Mutations in a nanobody designed against a DUF3168 domain-containing protein

Target, a DUF3168 domain-containing protein from Eubacteriales: MFDPFNRVFTIVKRKIYPECNNAGTTTDGSPPAFPYAGFRQLDNATTADDLENNENAVNSVIEITTYSNKNLTEAKQIAALASDAMRELGYRRTGPFTPQNAADTNIYRVIYRFNRVIGAGEEL

Starting nanobody (VHH), numbered sequentially along the chain: QLQLVESGGGLVQAGGSMRLSCAASGTIIDYEMGWHRQAPGKQRELVAKIWDDLTYYDDSVKGRFTISRDNTKNTVYLQMNSLKVEDTAVYYCAATDGWGFGPYYWGQGTQVTVSS

The two are predicted to dock like this:
């Protein structure tokens, strides 16, 4: 099964690095320094309804969350860079994004989700 | 488990230059590599880091220090120019997984002393 997640992560991490040089796909250690961006694969299921009737196509769904301990504006600026990179990769931003303000923390975050149906043999 | 060994530290006069090396026990291509320093009585602080061909520098060293890597030799370098007494510290090589927020691997450090 084709899985674009690692390539998407690498490309987007490069694009946001000037503004956010802490990015990762999972954690089994301590959180990084702020600001940072987390990448999560929500779905990569096979679909039978790709645009070319290719039954080995995948619906790639990726979530990117940006975090700031300064203000929401910083988290939004990083998220915008990530969103621009995802758009260049052919993803569409989908569903409600949820800017979450934890009133009892000083952690500001922006959550964006993206999807693209990718056929076998397509390149990113 | 990646092991890191620093070398190249020592005594240098202010205004001088020094190059630190960090040899890794294995392949570093998928790691984000960095240099941190700790002066007496202070917390360890990030000096510079490199991921692939992208670099970051603390403002206190920008323009004076250059981080680089040689993936074929599994080695990271820190070229330090225009050294100041304030740069006196133990310098540590660090590595972390470039894919995630995994643990840091640290060398044992090398002393850099800048005399006036």
């Amino acid at each position: 099964m084709f899985d674009p997640f690692n390539r998407v992560f690498t490309i987007v991490k490069r694009k946001i690095y000037p503004e956010c040089n802490n990015a990762g796909t999972t954690t089994d250690g301590s959180p990084p320094a702020f600001p940072y961006a987390g990448f999560r694969q929500l779905d990569n299921a096979t679909t039978a309804d790709d645009l070319e009737n290719n039954e080995n196509a995948v619906n790639s769904v990726i979530e990117i969350t940006t975090y700031s301990n300064k203000n929401l504006t910083e988290a939004k600026q990083i998220a915008a860079l990530a969103s621009d990179a995802m758009r260049e990769l052919g993803y569409r931003r989908t569903g409600p994004f949820t800017p979450q303000n934890a009133a009892d923390t000083n952690i500001y975050r922006v959550i964006y989700r993206f999807n693209r149906v990718i056929g076998a043999g397509e390149e990113l | 488990q990646l092991q890191l060994v620093e070398s190249g530290g020592g005594l240098v006069q202010a205004g001088g230059s020094m190059r630190l090396s960090c040899a890794a026990s294995g392949t570093i291509i998928d790691y984000e590599m960095g240099w941190h320093r700790q002066a007496p009585g202070k917390q360890r602080e990030l000096v510079a880091k490199i991921w692939d061909d992208l670099t970051y520098y603390d403002d206190s060293v920008k323009g004076r220090f250059t981080i680089s890597r040689d993936n074929t030799k599994n080695t990271v370098y820190l070229q330090m120019n225009s050294l100041k007494v304030e740069d006196t510290a133990v310098y540590y090589c660090a590595a972390t997984d470039g894919w995630g927020f995994g643990p840091y691997y640290w060398g044992q450090g090398t002393q850099v002393t800048v005399s006036s």

All structures and outcomes described here were predicted by computer, and none was measured in an experiment.

1. G98R/G102H ranked far lower than the starting nanobody. In the binder's CDR3, G98 had hydrogen-bonded through its backbone to target K13, while G102 had only grazed target G29. The candidate could not be placed reliably on the target. An arginine near K13 may have caused charge repulsion, or the loop may have needed the flexibility of glycine. The starting sequence remained the working design.

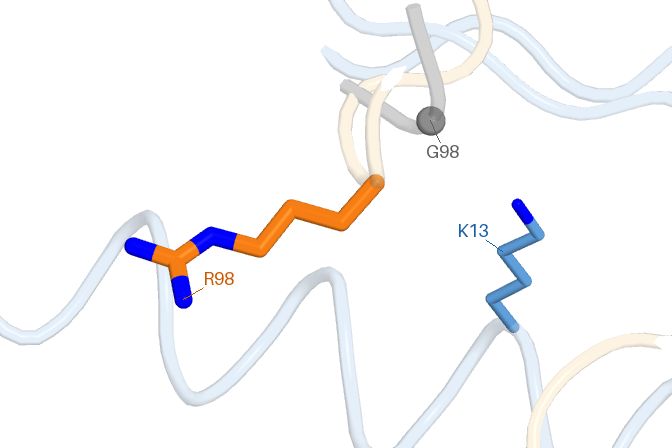
G98R beside target K13, with the old side chain gray, the new one orange and target residues blue, as in all close-ups. Only one of the repeated predictions is pictured each time, with dashes for its possible hydrogen bonds; the description keeps to bonds found in a majority of the models.

2. G98Q/W99Y/F101P ranked higher and became the working design. Q98 kept the backbone hydrogen bond to target K13. Like the tryptophan before it, Y99 lay against target N6 and F9 and bonded through its backbone to T25. P101 covered target G24, T26 and P32, a smaller patch than the phenylalanine had, but binder G100 gained a main-chain hydrogen bond with target T25. Proline may have steadied the loop, although no single mutation could be credited.

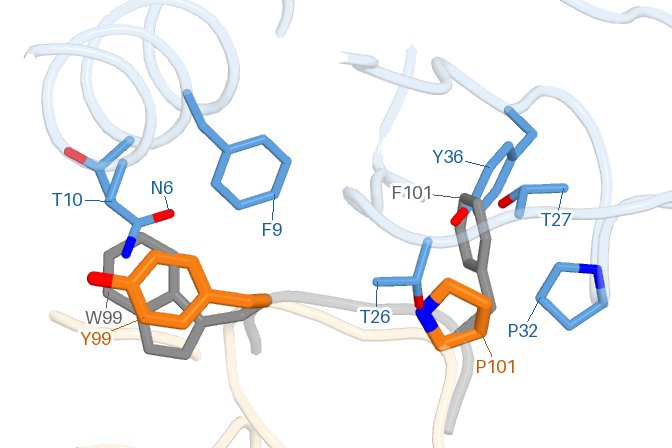
F101P and W99Y with target N6, F9, T10, T26, T27, P32 and Y36.

3. T55M/Y56D/P101T left predicted affinity about the same. In CDR2, M55 formed a backbone hydrogen bond to target Y17, which threonine had scarcely reached, and D56 added a hydrogen bond to the existing contact with target N21. In CDR3, T101 gave up the proline's packing and only brushed target T25, while binder G100 lost its bond to that residue. Gains and losses may have cancelled, and the mutations were not kept.

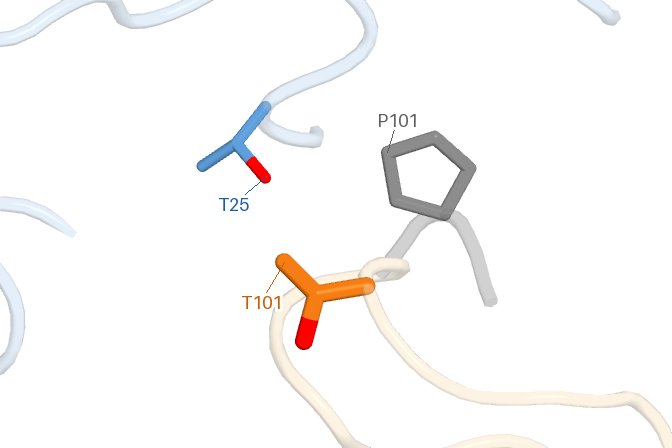
P101T near target T25, with the old binder superimposed on the new pose.

4. Y99L/G100N gave a much lower predicted affinity and was discarded. Y99 had rested on target N6 and F9, and both mutated positions had paired with the main chain of target T25. No dependable binding mode emerged. Loss of the aromatic ring was one plausible cause, but its effect could not be separated from that of replacing the glycine.

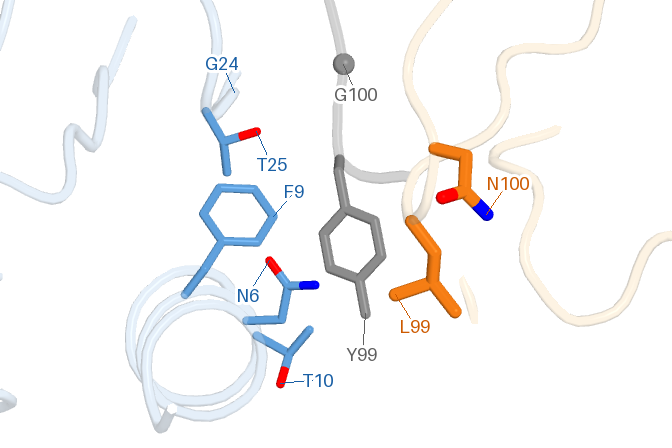
Y99L and G100N, overlaid on the earlier design's pose, with target N6, F9, T10, G24 and T25.

5. The L54Y/P101S candidate ranked far below the working design. L54 in CDR2 had fitted against the target's helical residues R14 and Y17, and P101 against target G24, T26 and P32. The new complex was too uncertain to interpret. Tyrosine may have been too bulky for the leucine's place, while serine would offer less nonpolar surface and less rigidity than proline.

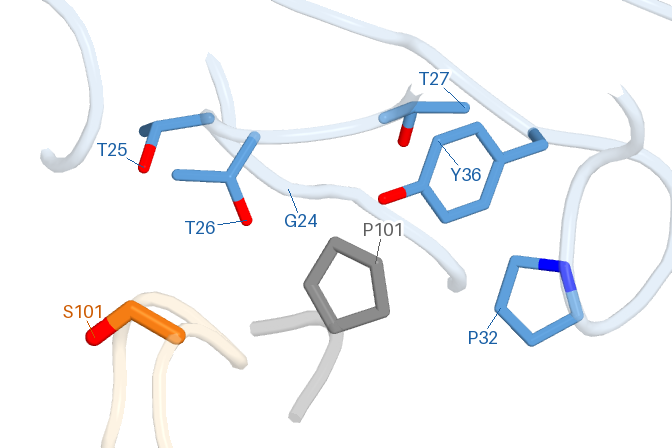
P101S, placed on the earlier design's pose, with target G24, T25, T26, T27, P32 and Y36.

6. With D52W/Y56A/Q98L, predicted affinity was far lower. D52 had formed a salt bridge with target R14, Y56 had leaned on target N21, and the Q98 backbone had bonded to target K13. No reliable pose was found. Removing both a charge pair and a packing ring from CDR2 could account for the drop, though the share of each mutation was unknown.

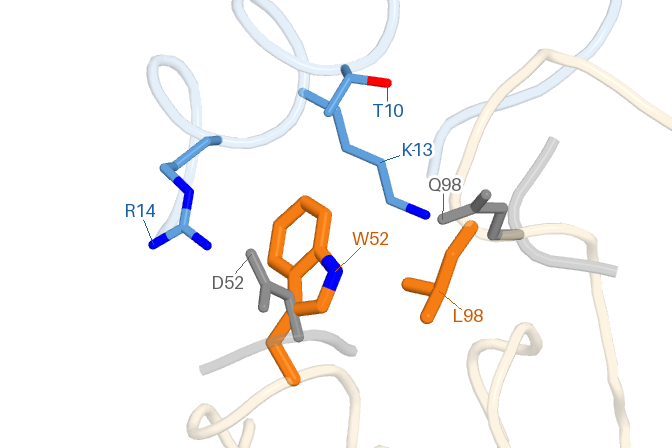
D52W and Q98L with target T10, K13 and R14.

7. I29S/T55I ranked much lower. Binder position 29, in CDR1, had no consistent target contact before or after, and I55 gained a backbone hydrogen bond to target Y17. The nanobody nevertheless shifted: W51 left target T10, Q98 lost its bond to target K13, and P101 came to rest on target F5 and F9. Contacts at the mutated positions did not explain the result, which may have reflected altered loop shapes.

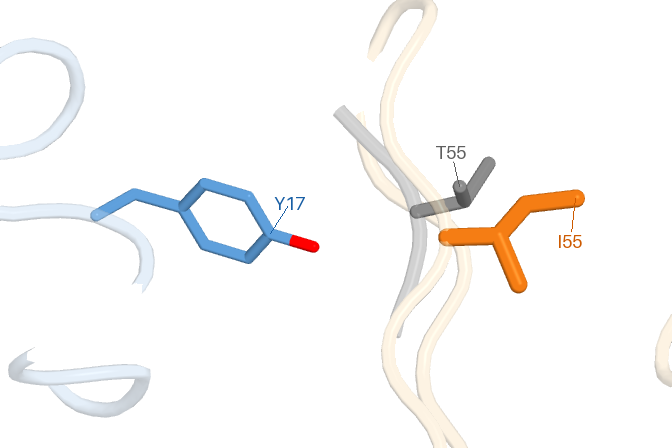
T55I beside target Y17.

8. For K49A/D53S, predicted affinity fell sharply. In CDR2, K49 had hydrogen-bonded to the backbone of target N21 and to N22, and D53 had formed a salt bridge with target R14. The candidate's position on the target was left unresolved. Alanine cannot make the lysine's side-chain hydrogen bonds and serine carries no charge, so the loss of either polar anchor, or both, probably mattered.

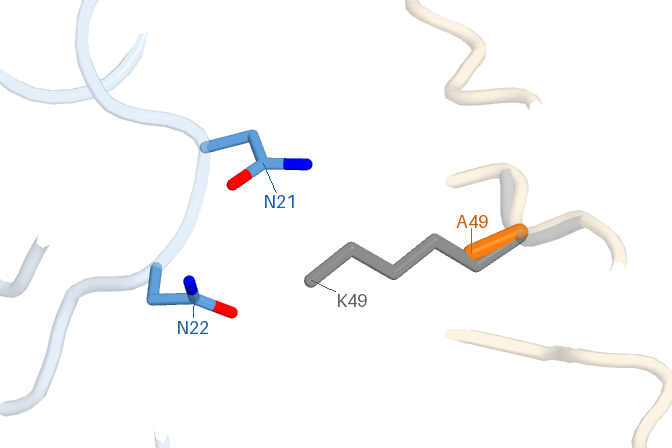
K49A, overlaid on the earlier design's pose, with target N21 and N22.

9. L54M/G100L ranked lower than the working design. M54 did not maintain the leucine's packing against target R14 and Y17. L100 contacted target N6, whereas the glycine had bonded to the main chain of target T25. The pose changed, and binder K49 came away from target N21 and N22. New contacts, including a hydrogen bond from binder Q43 to target N69, apparently did not compensate for the disruption around CDR2.

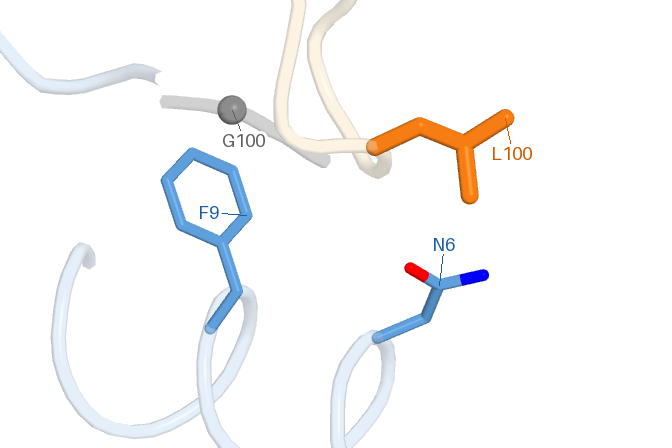
G100L with target N6 and F9, the old binder superimposed on the new pose.

10. D52W/G100L had a far lower predicted affinity. The replaced residues had supplied a salt bridge to target R14 and a main-chain hydrogen bond to target T25, and no trustworthy complex was obtained without them. As in candidate 6, a large uncharged ring may have been a poor partner for R14, but neither candidate tested D52W alone.

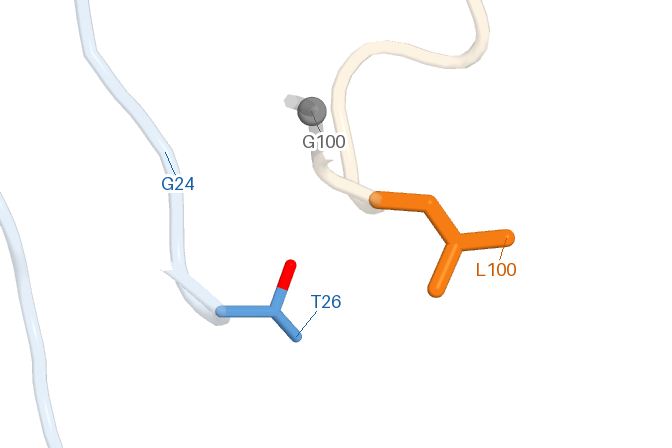
G100L, placed on the earlier design's pose, with target G24 and T26.

11. W51Q/D52L ranked far lower. The broad ring of W51, in CDR2, had spanned target T10, K13 and R14, whereas Q51 made only glancing contact with K13. L52 had no lasting contact in place of the salt bridge. As the binder moved, its unchanged D53 and L54 also lost their contacts with target R14. This suggested that the neighbouring CDR2 residues engaged the helix as a unit.

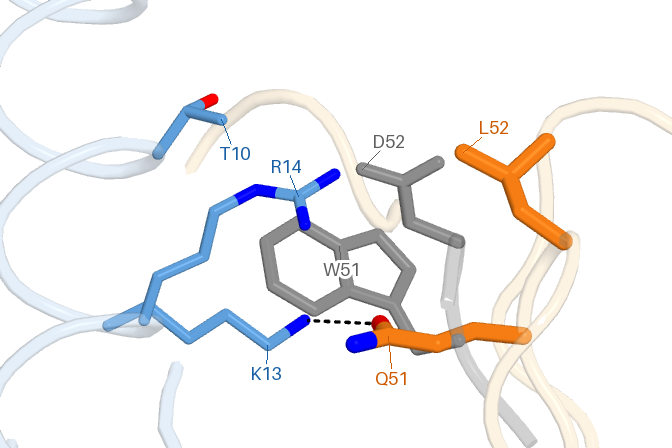
W51Q and D52L with target T10, K13 and R14.

12. Y99S/G100P lowered predicted affinity greatly. The ring that had lain against target N6 and F9 was gone, and the candidate had no well-defined placement. Proline also lacks a backbone NH and restricts the chain's shape, which may have disrupted the pairing of this CDR3 segment with target T25.

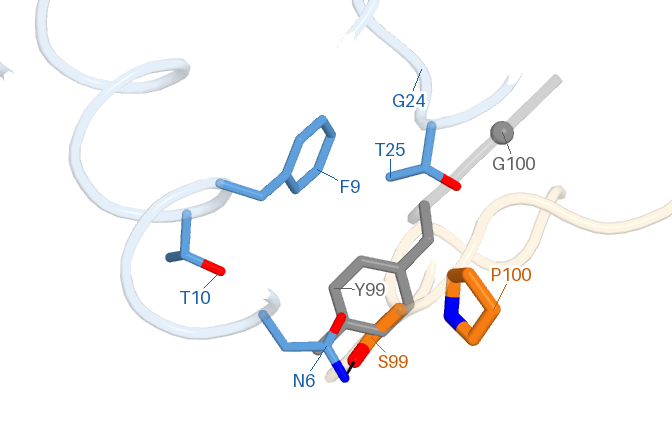
Y99S and G100P with target N6, F9, T10, G24 and T25.

13. The candidate carrying L54V/P101Y ranked much lower. Its contacts could not be assigned with confidence. Valine is shorter than leucine and branches closer to the backbone, so it may have failed to reach target R14 and Y17. Alternatively, tyrosine with its polar hydroxyl may have fitted poorly where proline had met target G24, T26 and P32.

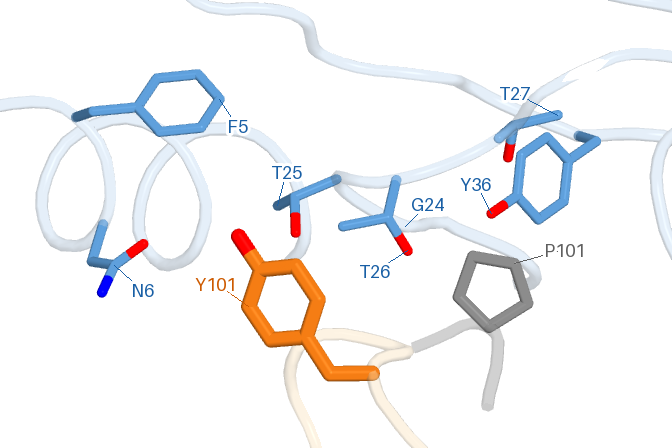
P101Y, overlaid on the earlier design's pose, with target F5, N6, G24, T25, T26, T27 and Y36.

14. After W51Q/D53N, predicted affinity was lower. Q51 again only skimmed target K13 instead of covering the helix. N53, close to aspartate in shape but neutral, lost the salt bridge to target R14 and found no stable partner. In the shifted pose, binder D52 and L54 also separated from R14. The result was consistent with a need for aromatic surface, negative charge or both at this site.

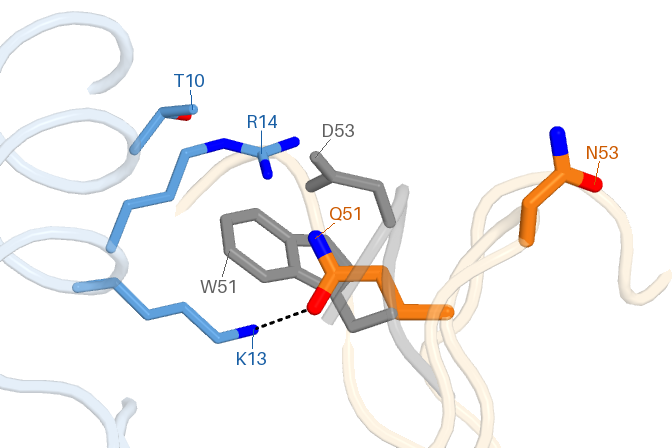
W51Q and D53N with target T10, K13 and R14.

15. D52I/L54R/G100D ranked far below the working design, which was still candidate 2. The mutations removed an acidic partner of target R14, put a positive charge where leucine had packed against R14 and Y17, and replaced the glycine bonded to target T25. Repulsion between the arginines was plausible, but there was no credible pose in which to check it.

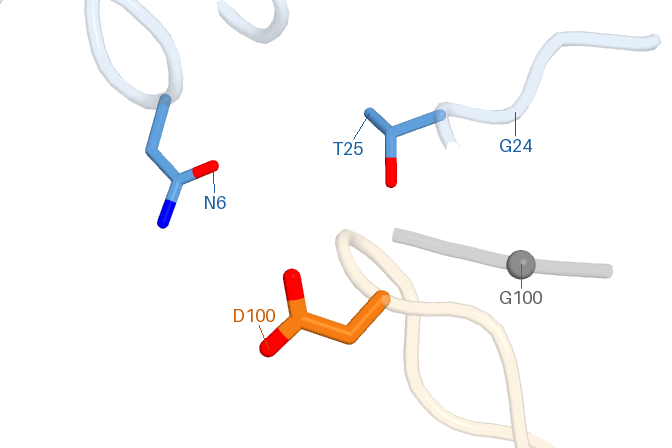
G100D, placed on the earlier design's pose, with target N6, G24 and T25.

16. D52Q/P101F raised predicted affinity, and both mutations entered the working design. Q52 exchanged the salt bridge for a hydrogen bond and packing with target R14, while binder D53 still supplied a charge pair. F101, the starting residue restored, spread over target N22, A23, G24, T26, T27, P32, Y36 and A37. Together these contacts appeared to outweigh the loss of hydrogen bonds from binder K49 to target N22 and from binder G100 to target T25. A charge at position 52 was evidently dispensable in this setting.

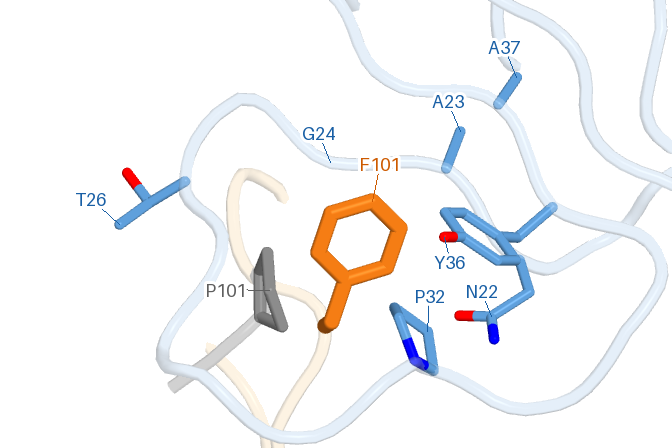
P101F with target N22, A23, G24, T26, P32, Y36 and A37.

17. Y99F/G100L ranked higher and was adopted as the working design. F99 retained the packing against target N6 and F9 and the backbone bonds to T25, though not the tyrosine's contact with T10, so the hydroxyl seemed unnecessary. L100, much like the glycine, made only marginal contact around target A23, G24 and T25, and binder F101 lost target A37. These contacts did not account for the improvement. G100L had also appeared in the lower-ranked candidates 9 and 10, suggesting that the accompanying residues mattered.

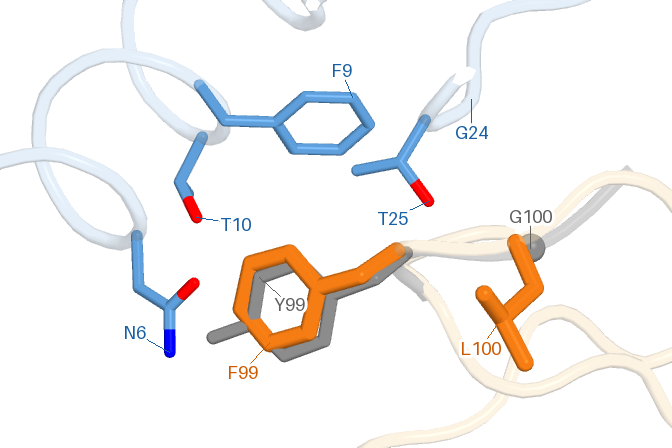
Y99F and G100L with target N6, F9, T10, G24 and T25.

18. With W51L/D53Y, predicted affinity was much lower, and the working design was retained. W51 had covered target T10, K13, R14 and Y17, and D53 had provided the remaining salt bridge to R14. The candidate could not be positioned with any certainty. A smaller side chain at 51 and a bulky neutral one at 53 probably matched the helix less well in shape and charge.

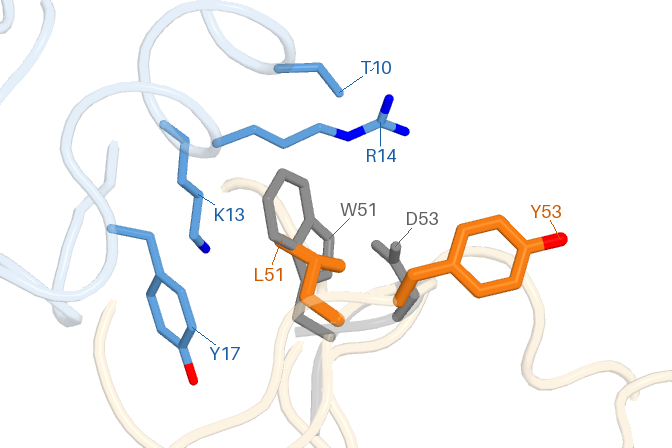
W51L and D53Y with target T10, K13, R14 and Y17.

The best design overall was candidate 17, which ranked far higher than the starting nanobody and differed from it by D52Q/G98Q/W99F/G100L.

Final sequence: QLQLVESGGGLVQAGGSMRLSCAASGTIIDYEMGWHRQAPGKQRELVAKIWQDLTYYDDSVKGRFTISRDNTKNTVYLQMNSLKVEDTAVYYCAATDQFLFGPYYWGQGTQVTVSS

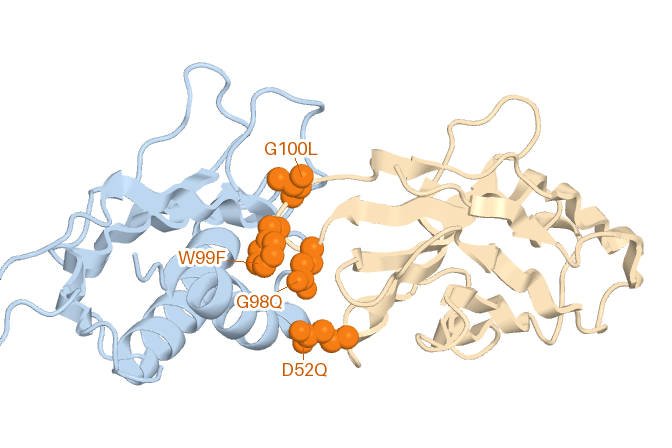
The whole final complex, with the target pale blue, the binder pale orange and the side chains that differ from the start as orange spheres.

Against the target's helix, the predictions favored a CDR2 with a broad aromatic residue, W51, across target T10, K13, R14 and Y17, and a leucine, L54, against R14 and Y17. Target R14 was best served by an acidic D53 together with a polar residue at 52, glutamine in the best design. Alongside these, binder K49 hydrogen-bonded to target N21, binder Y56 packed against the same residue, and the unmutated E32 of CDR1 hydrogen-bonded to target Y17.

In CDR3, the predictions favored an aromatic ring at 99 against target N6 and F9, and phenylalanine at 101 on the patch formed by target N22 to T25, P32 and Y36, although proline was also accommodated there. The loop's backbone contributed hydrogen bonds from position 98 to target K13 and from 99 to target T25. Position 100 accepted glycine or, in the final setting, leucine.

Changes to avoid, on these predictions, included a smaller residue at binder position 51, a hydrophobic one at 52, loss of charge at 49 or 53, replacement of L54, and a nonaromatic residue at 99. Each was tested only alongside other mutations, so these preferences remained inferences.